# Fitting a minibinder to a helix-turn-helix regulator

An arginine juts from one helix of our target, a helix-turn-helix transcriptional regulator from Burkholderiaceae. Its charged tip can pair with acids, while its long stem offers a surface for packing. Facing it is a minibinder of 93 residues, whose variants are each built from the running best and compared with it. All structures and changes in binding are predicted, not measured.

Target sequence: MHSQNLAFGKALRSLRKARKATQRDLAVRARLDRSYISSLELGEASPTLDTLLALSRALGISLTEFAAAIERELDSTQSHPQPSES

Starting binder: GREEIRREFRRLMRLGRGFFEEDAAAEIAAAGSAGEARRAAERDLREFQDFQQKMIALWARHYGLSPEIIEDLREIAREAREALREYAERLLA

Folding the sequences together gives this model.
């Protein structure tokens, strides 16, 4: 699986939990499959643009905010010590 | 390797089960009746099974898994589903 998918999944989970929403709550609001939300958060799927837009609206955040969260997860991976990472 | 695939899938099922446990706990706590709570738990079990089936299909295609290894993944999924069922029953008790 791809590192960008993991970064996206971590960002999505963080944003969702900050809003105290279950995966089901988010799926209903975004009109997406609950299984797809689970796959995204685990880094097992790549989001489409339509998915990103739907999630942004459901979470009540801008695409800019979403992108910043994703970049933080990507930077976090590269900024921390690498030798002890699995 | 086959053992690595099994180990990683078991980890994935454990993490995924945790997501469904969190939802079940929140939904049961918010339920207005015992019947509503049970229906929420049953829905989570069905959705977890659906998630598992889709994940197995994805892994089978992505990694080119043999039928033998696919059966291993199904067994791992069944164990995780039973664990979620047990958790939900404890919450409903």
């Amino acid at each position: 699986m791809h590192s960008q998918n993991l970064a996206f999944g971590k960002a999505l989970r963080s944003l969702r939990k900050a809003r105290k929403a279950t995966q089901r709550d988010l799926a209903v609001r975004a009109r997406l499959d609950r299984s797809y939300i689970s796959s995204l958060e685990l880094g097992e799927a790549s989001p489409t643009l339509d998915t990103l837009l739907a999630l942004s609206r459901a979470l009540g955040i801008s695409l800019t905010e979403f992108a910043a969260a994703i970049e933080r997860e990507l930077d976090s991976t590269q900024s921390h010590p690498q030798p002890s990472e699995s | 390797g086959r053992e690595e695939i099994r180990r990683e899938f078991r980890r994935l099922m454990r993490l995924g089960r945790g997501f469904f446990e969190e939802d079940a706990a929140a939904e049961i706590a918010a339920a207005g009746s015992a019947g509503e709570a049970r229906r929420a738990a049953e829905r989570d079990l069905r959705e977890f099974q659906d998630f598992q089936q889709k994940m197995i299909a994805l892994w089978a295609r992505h990694y080119g898994l043999s039928p033998e290894i696919i059966e291993d993944l199904r067994e791992i999924a069944r164990e995780a589903r039973e664990a979620l069922r047990e958790y939900a029953e404890r919450l409903l008790a």

That arginine is the target's Arg34. The site also includes the basic Arg13, Arg16, Lys17 and Arg24, the nonpolar Leu42, several serines, and the acidic Asp33 and Glu44. The binder meets them with its first two helices, where all the substitutions are made.

## Around the target's arginines

Trial 1 changes phenylalanine 20 to alanine in the first helix, and the predicted verdict is reduced binding. The ring rests against the target's Arg34, and without it the binder cannot be placed reliably. A methyl group is probably too small to cover the arginine's stem.

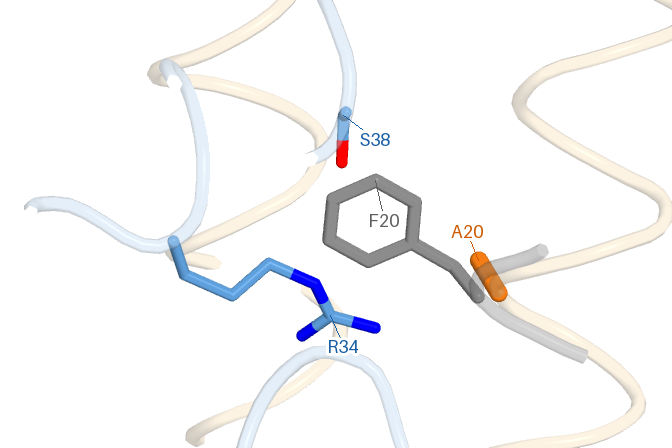
Phenylalanine 20 (gray, old) to alanine (orange, new), laid onto the earlier pose beside the target's Arg34 and Ser38 (blue). Here and below, any dashes link polar atoms that lie close in one sampled model; some don't hold up in repeat predictions, and the text doesn't count them.

Trial 2 combines glutamate 22 to glutamine, arginine 43 to threonine and tyrosine 63 to phenylalanine. The predicted outcome is a loss of affinity. In the starting binder, Glu22 forms a salt bridge with the target's Arg13, Arg43 lies against its like-charged Arg24, and Tyr63 grazes its Met1. The variant has no dependable bound structure, and no single substitution can take the blame.

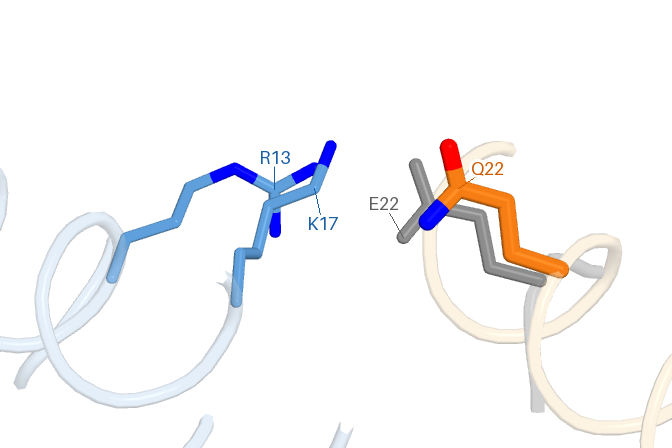
Glutamate 22 to glutamine, laid onto the earlier pose near the target's Arg13 and Lys17.

With phenylalanine 20 to tyrosine in trial 3, the modelled complex seems more loosely bound. Tyrosine only adds a hydroxyl to the ring that lies on the target's Arg34, and the variant's placement is too uncertain to explain the loss.

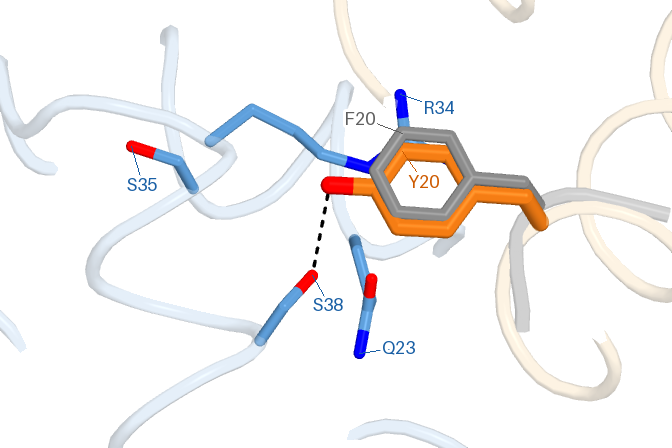
Phenylalanine 20 to tyrosine, with the target's Gln23, Arg34, Ser35 and Ser38.

In trial 4, calculations indicate that glutamate 47 to aspartate, in the second helix, is roughly neutral toward complex formation. Both acids bridge the target's Arg24 and Arg34, suggesting that charge matters more than length here. The running best keeps glutamate.

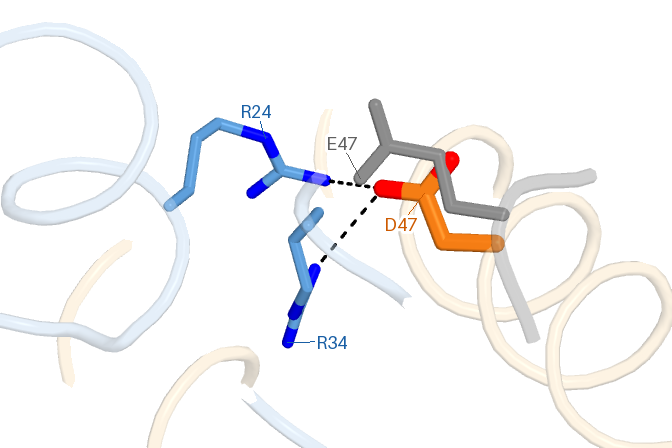
Glutamate 47 to aspartate, with the target's Arg24 and Arg34.

Trial 5 changes alanine 26 to arginine, and the computed verdict is weaker binding. This first-helix alanine just brushes the target's Thr22, and the variant finds no convincing fit. Extra positive charge may be unwelcome beside such a basic surface.

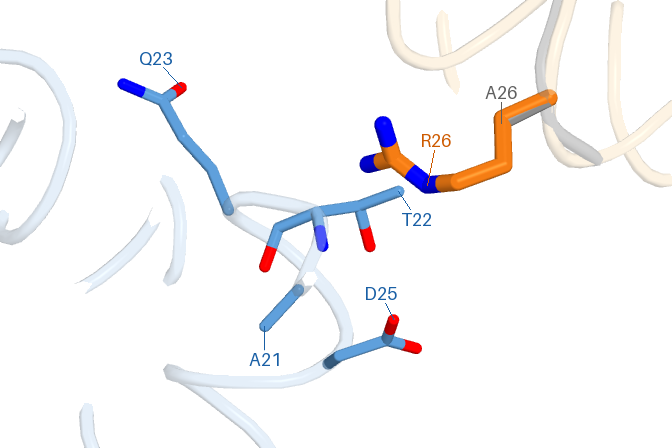
Alanine 26 to arginine, laid onto the earlier pose near the target's Thr22, Gln23 and Asp25.

## The first helix, across Ser38 and Leu42

Trial 6 brings together leucine 15 to aspartate, phenylalanine 20 to tyrosine and, in the second helix, leucine 58 to methionine. The predicted outcome is a large gain of affinity, and all three enter the running best. Tyr20 still lies on the target's Arg34, and now also packs against its Ser38 and hydrogen bonds to it. Met58 settles onto the target's Glu44, which leucine hardly reached, while Asp15 gives up most of the contact with its Leu42. The hydrogen bond to the target's Ser35 passes from the binder's Asp50 to Lys54. Since tyrosine alone fared worse, the gain appears to need at least one of its companions.

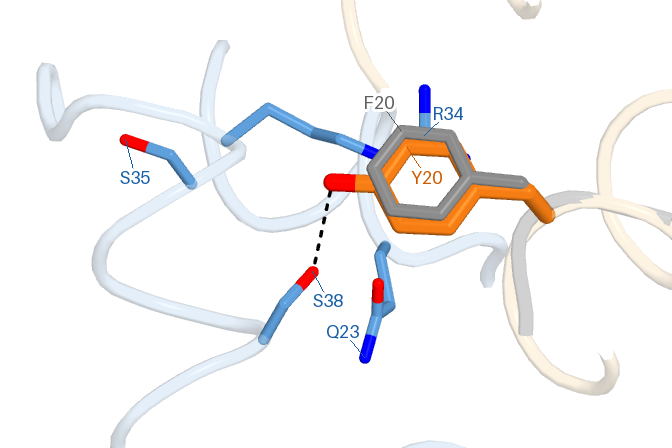
Phenylalanine 20 to tyrosine in trial 6, with the target's Gln23, Arg34, Ser35 and Ser38.

With glutamate 22 to glutamine alone in trial 7, the modelled complex seems far more loosely bound. In the running best, Glu22 pairs with the target's Lys17, whereas glutamine merely skims its Arg13. The two side chains are similar in size, so the missing charge is the likely cause.

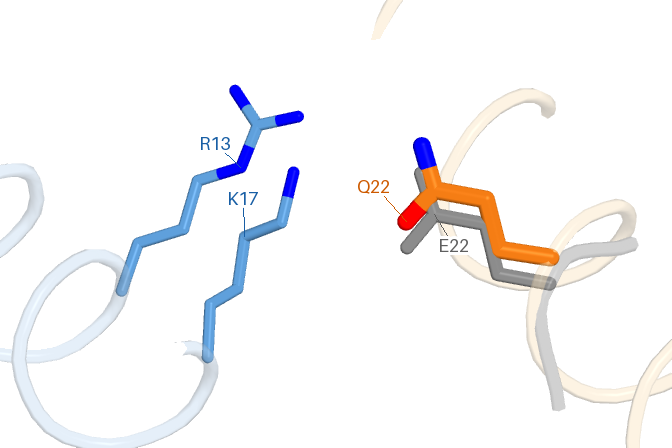
Glutamate 22 to glutamine, with the target's Arg13 and Lys17.

In trial 8, calculations indicate that leucine 12 to phenylalanine strongly disfavors complex formation. Leucine sits against the target's Leu42 and Glu44. The ring keeps Glu44 but trades Leu42 for Met1, perhaps because it is too bulky for the original nonpolar contact.

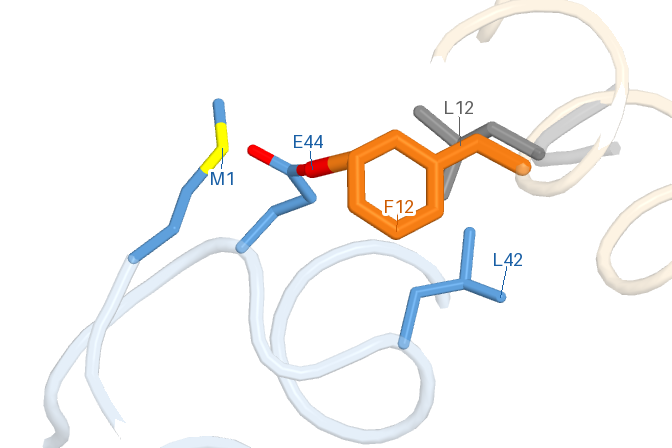
Leucine 12 to phenylalanine, with the target's Met1, Leu42 and Glu44.

## The second helix, from Asp33 to Glu44

Trial 9 changes phenylalanine 51 to asparagine, lysine 54 to threonine and methionine 58 to tyrosine. The predicted verdict is greatly reduced binding. Beforehand, Phe51 covers the target's Ser35, Ser38 and Leu42, Lys54 engages its Asp33 and Ser35, and Met58 leans on its Glu44. No trustworthy complex emerges afterward. Removing both a nonpolar ring and a salt bridge could explain this, though the three effects cannot be separated.

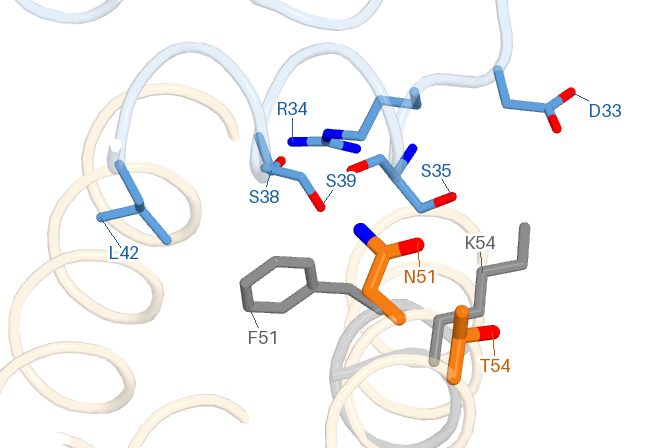
Phenylalanine 51 to asparagine and lysine 54 to threonine, laid onto the earlier pose near the target's Asp33, Ser35, Ser38 and Leu42.

Trial 10 changes histidine 62 to arginine, and the expected outcome is a gain of affinity. Histidine has no lasting contact with the target, whereas arginine forms a salt bridge with the target's Glu44 and hydrogen bonds to its backbone. Longer reach and a dependable positive charge probably suit this acidic spot. Arg62 joins the running best.

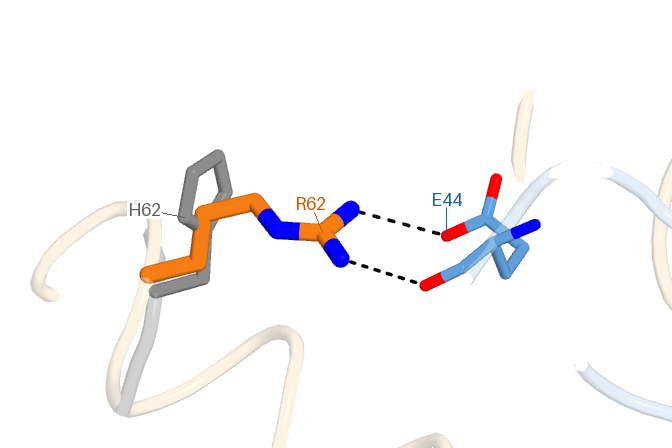
Histidine 62 to arginine, with the target's Glu44.

## Between Leu42 and the basic patch

Trial 11 combines phenylalanine 19 to leucine, alanine 26 to isoleucine and phenylalanine 51 to leucine, and the modelled complex seems about as tightly bound. Leu19 loses the target's Glu41 and Leu51 loses its Leu42, while Ile26 makes fuller contact with its Thr22. Gains and losses may cancel, and none of the three is kept.

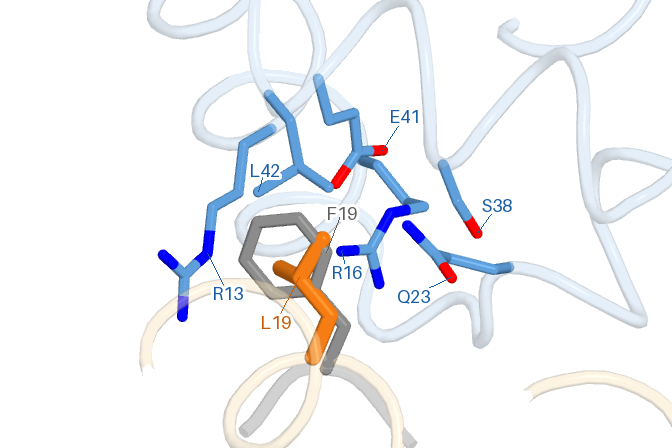
Phenylalanine 19 to leucine, with the target's Arg13, Gln23, Glu41 and Leu42.

In trial 12, calculations indicate that glutamate 47 to arginine strongly disfavors binding. The acid pairs with the target's Arg24 and Arg34, so the substitution would put a positive charge beside two others. Repulsion plausibly explains why no reliable complex results.

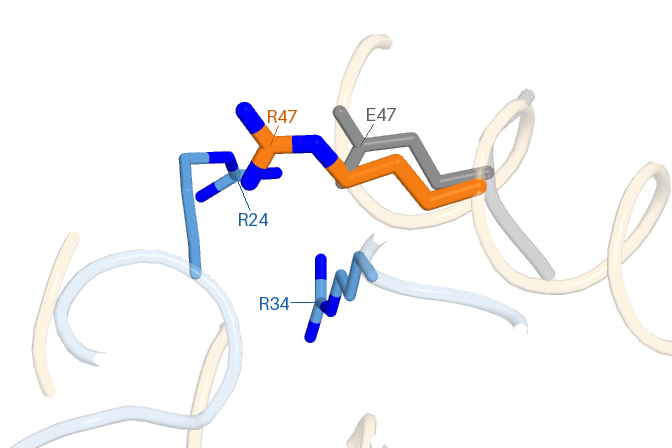
Glutamate 47 to arginine, laid onto the earlier pose near the target's Arg24 and Arg34.

Trial 13 changes phenylalanine 19 to isoleucine in the first helix, and the predicted verdict is improved binding. Isoleucine keeps the ring's contacts with the target's Arg13, Gln23 and Leu42, dropping only Glu41. A compact, branched side chain may fit more comfortably, but the contacts alone do not explain the gain. Ile19 is carried forward.

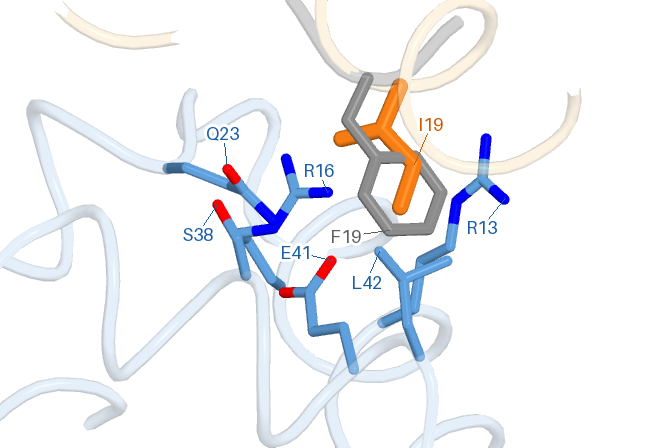
Phenylalanine 19 to isoleucine, with the target's Arg13, Gln23, Glu41 and Leu42.

## Both helices around Arg34

Trial 14 changes aspartate 44 to lysine in the second helix, and the computed outcome is a large loss of affinity. Aspartate pairs with the target's Arg34, while lysine finds no steady partner. The binder's Tyr20 and Asp23 also lose their contacts with that arginine, although Asp50 picks up a salt bridge to it. Reversing one charge seems to unsettle the surrounding network.

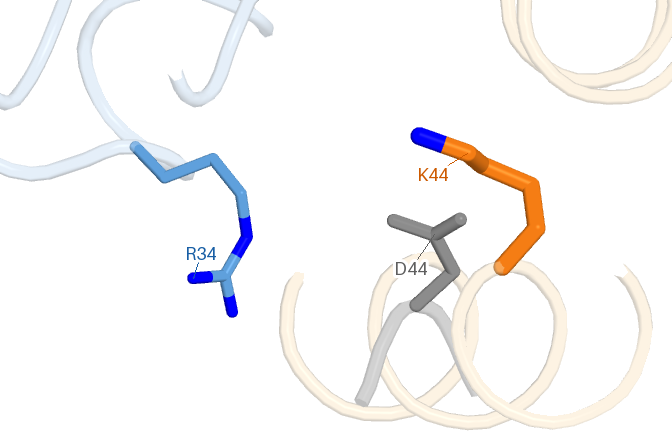
Aspartate 44 to lysine, with the target's Arg34.

With glutamate 47 to tyrosine in trial 15, the predicted complex seems much more loosely bound. The ring lies against the target's Arg24 and Arg34, but both salt bridges are gone. Packing apparently cannot stand in for negative charge here.

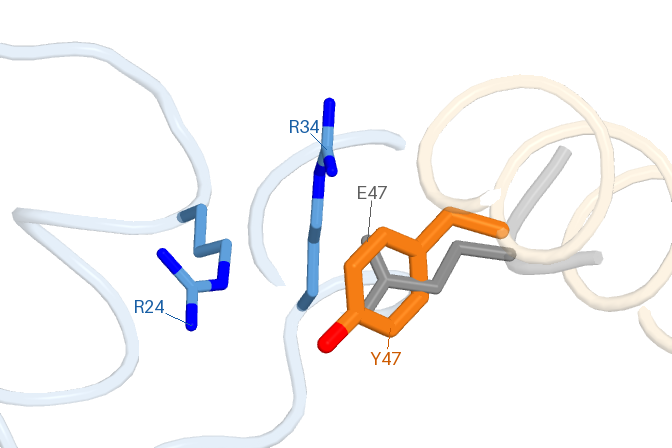
Glutamate 47 to tyrosine, with the target's Arg24 and Arg34.

Trial 16 combines isoleucine 19 to valine, glutamate 22 to lysine and phenylalanine 51 to isoleucine. Calculations indicate that the set strongly disfavors complex formation. It shrinks two side chains that touch the target's Leu42 and reverses a charge paired with its Arg13 and Lys17, leaving no credible bound arrangement. Trial 7 makes Lys22 a suspect, but the others may contribute.

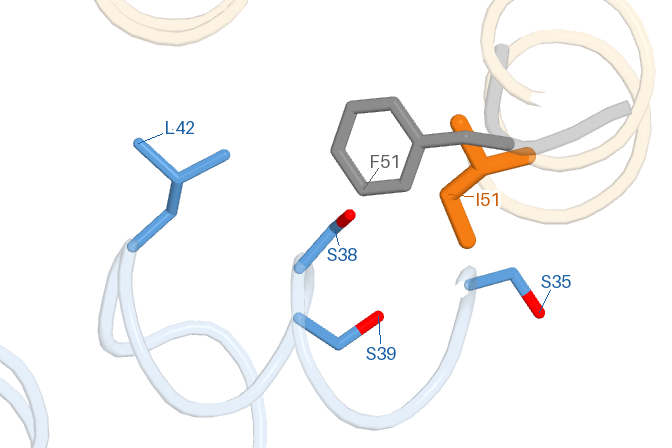
Phenylalanine 51 to isoleucine, laid onto the earlier pose near the target's Ser35, Ser38, Ser39 and Leu42.

Trial 17 changes tyrosine 20 to glutamate, and the predicted verdict is sharply reduced binding. The packing against the target's Arg34 and Ser38 disappears, along with the hydrogen bond, and glutamate only grazes its Gln23. Even beside an arginine, this position seems to need a ring more than a charge.

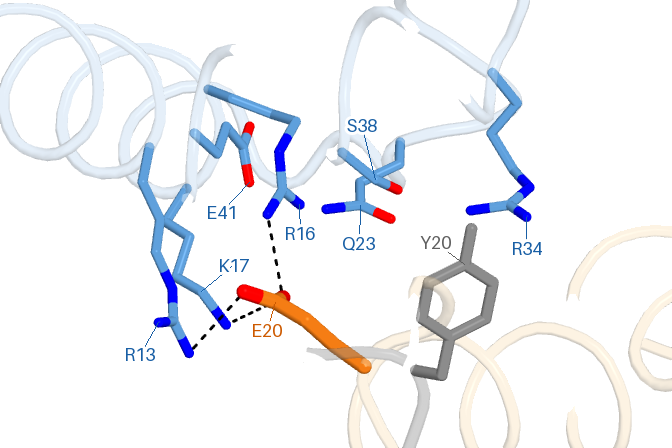
Tyrosine 20 to glutamate, with target residues including Gln23, Arg34 and Ser38.

Trial 18 changes aspartate 23 to serine, a turn further along the first helix. The expected outcome is a large loss of affinity. Aspartate bridges the target's Arg16 and Arg34, touches its Thr22 and hydrogen bonds to the backbone of its Gln23. Serine offers just a hydrogen bond to Arg34, presumably because it lacks both the reach and the charge.

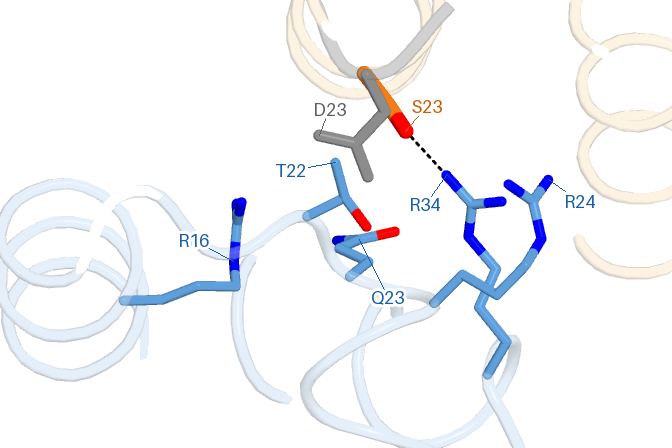
Aspartate 23 to serine, with the target's Arg16, Thr22, Gln23, Arg24 and Arg34.

With glutamate 27 to serine, arginine 43 to tryptophan and aspartate 44 to glutamine in trial 19, the modelled complex seems more loosely bound. Ser27 lets go of the target's Thr22, and Gln44 holds its Arg34 by a hydrogen bond in place of a salt bridge. Trp43 still rests on the target's Arg24 without the like charge, but any benefit appears to be outweighed.

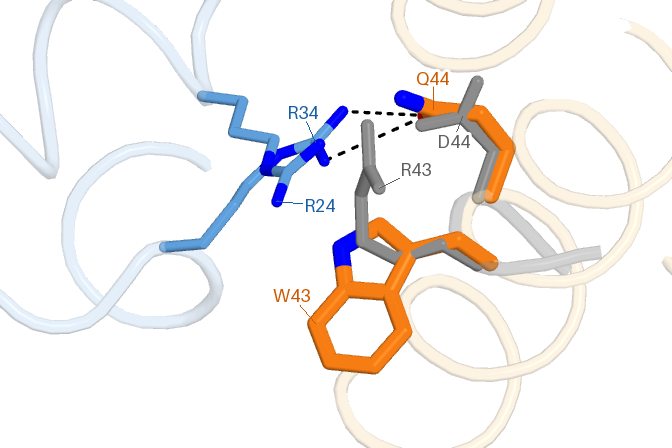
Arginine 43 to tryptophan and aspartate 44 to glutamine, with the target's Arg24 and Arg34.

## The whole interface

The overall best is the design from trial 13, predicted to bind far better than the start and with a confidently modelled interface. It carries leucine 15 to aspartate, phenylalanine 19 to isoleucine, phenylalanine 20 to tyrosine, leucine 58 to methionine and histidine 62 to arginine.

Final binder: GREEIRREFRRLMRDGRGIYEEDAAAEIAAAGSAGEARRAAERDLREFQDFQQKMIAMWARRYGLSPEIIEDLREIAREAREALREYAERLLA

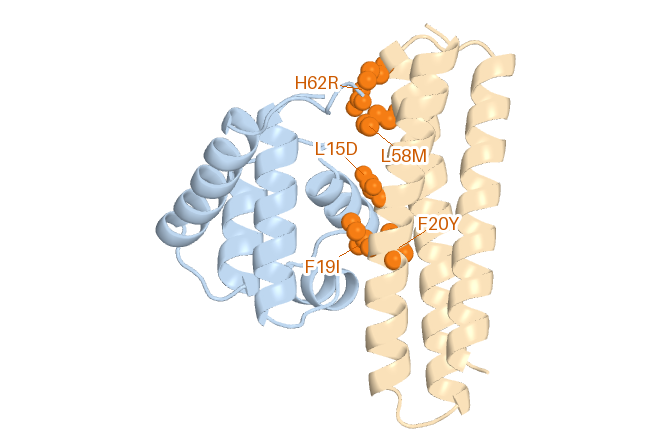
The final complex, with the target pale blue, the binder pale orange and the side chains that differ from the start as orange spheres.

The predictions favor a binder that answers the target's charges patch by patch. Acids at binder positions 22, 23, 44 and 47 meet the target's arginines and Lys17, with either glutamate or aspartate serving at 47. Positive charge belongs opposite the target's acids, where Arg62 reaches Glu44 and Lys54, never changed alone, pairs with Asp33.

Between these charges, the predictions favor well-fitted nonpolar side chains around the target's Leu42: leucine at 12, isoleucine at 19 and, on less direct evidence, phenylalanine at 51. Position 20 suits an aromatic ring against the target's Arg34, with tyrosine favored only in the company of Asp15 and Met58. The changes to avoid are neutralizing or reversing the four key acids, putting arginine at 26, enlarging 12 to phenylalanine, and taking the ring away from 20.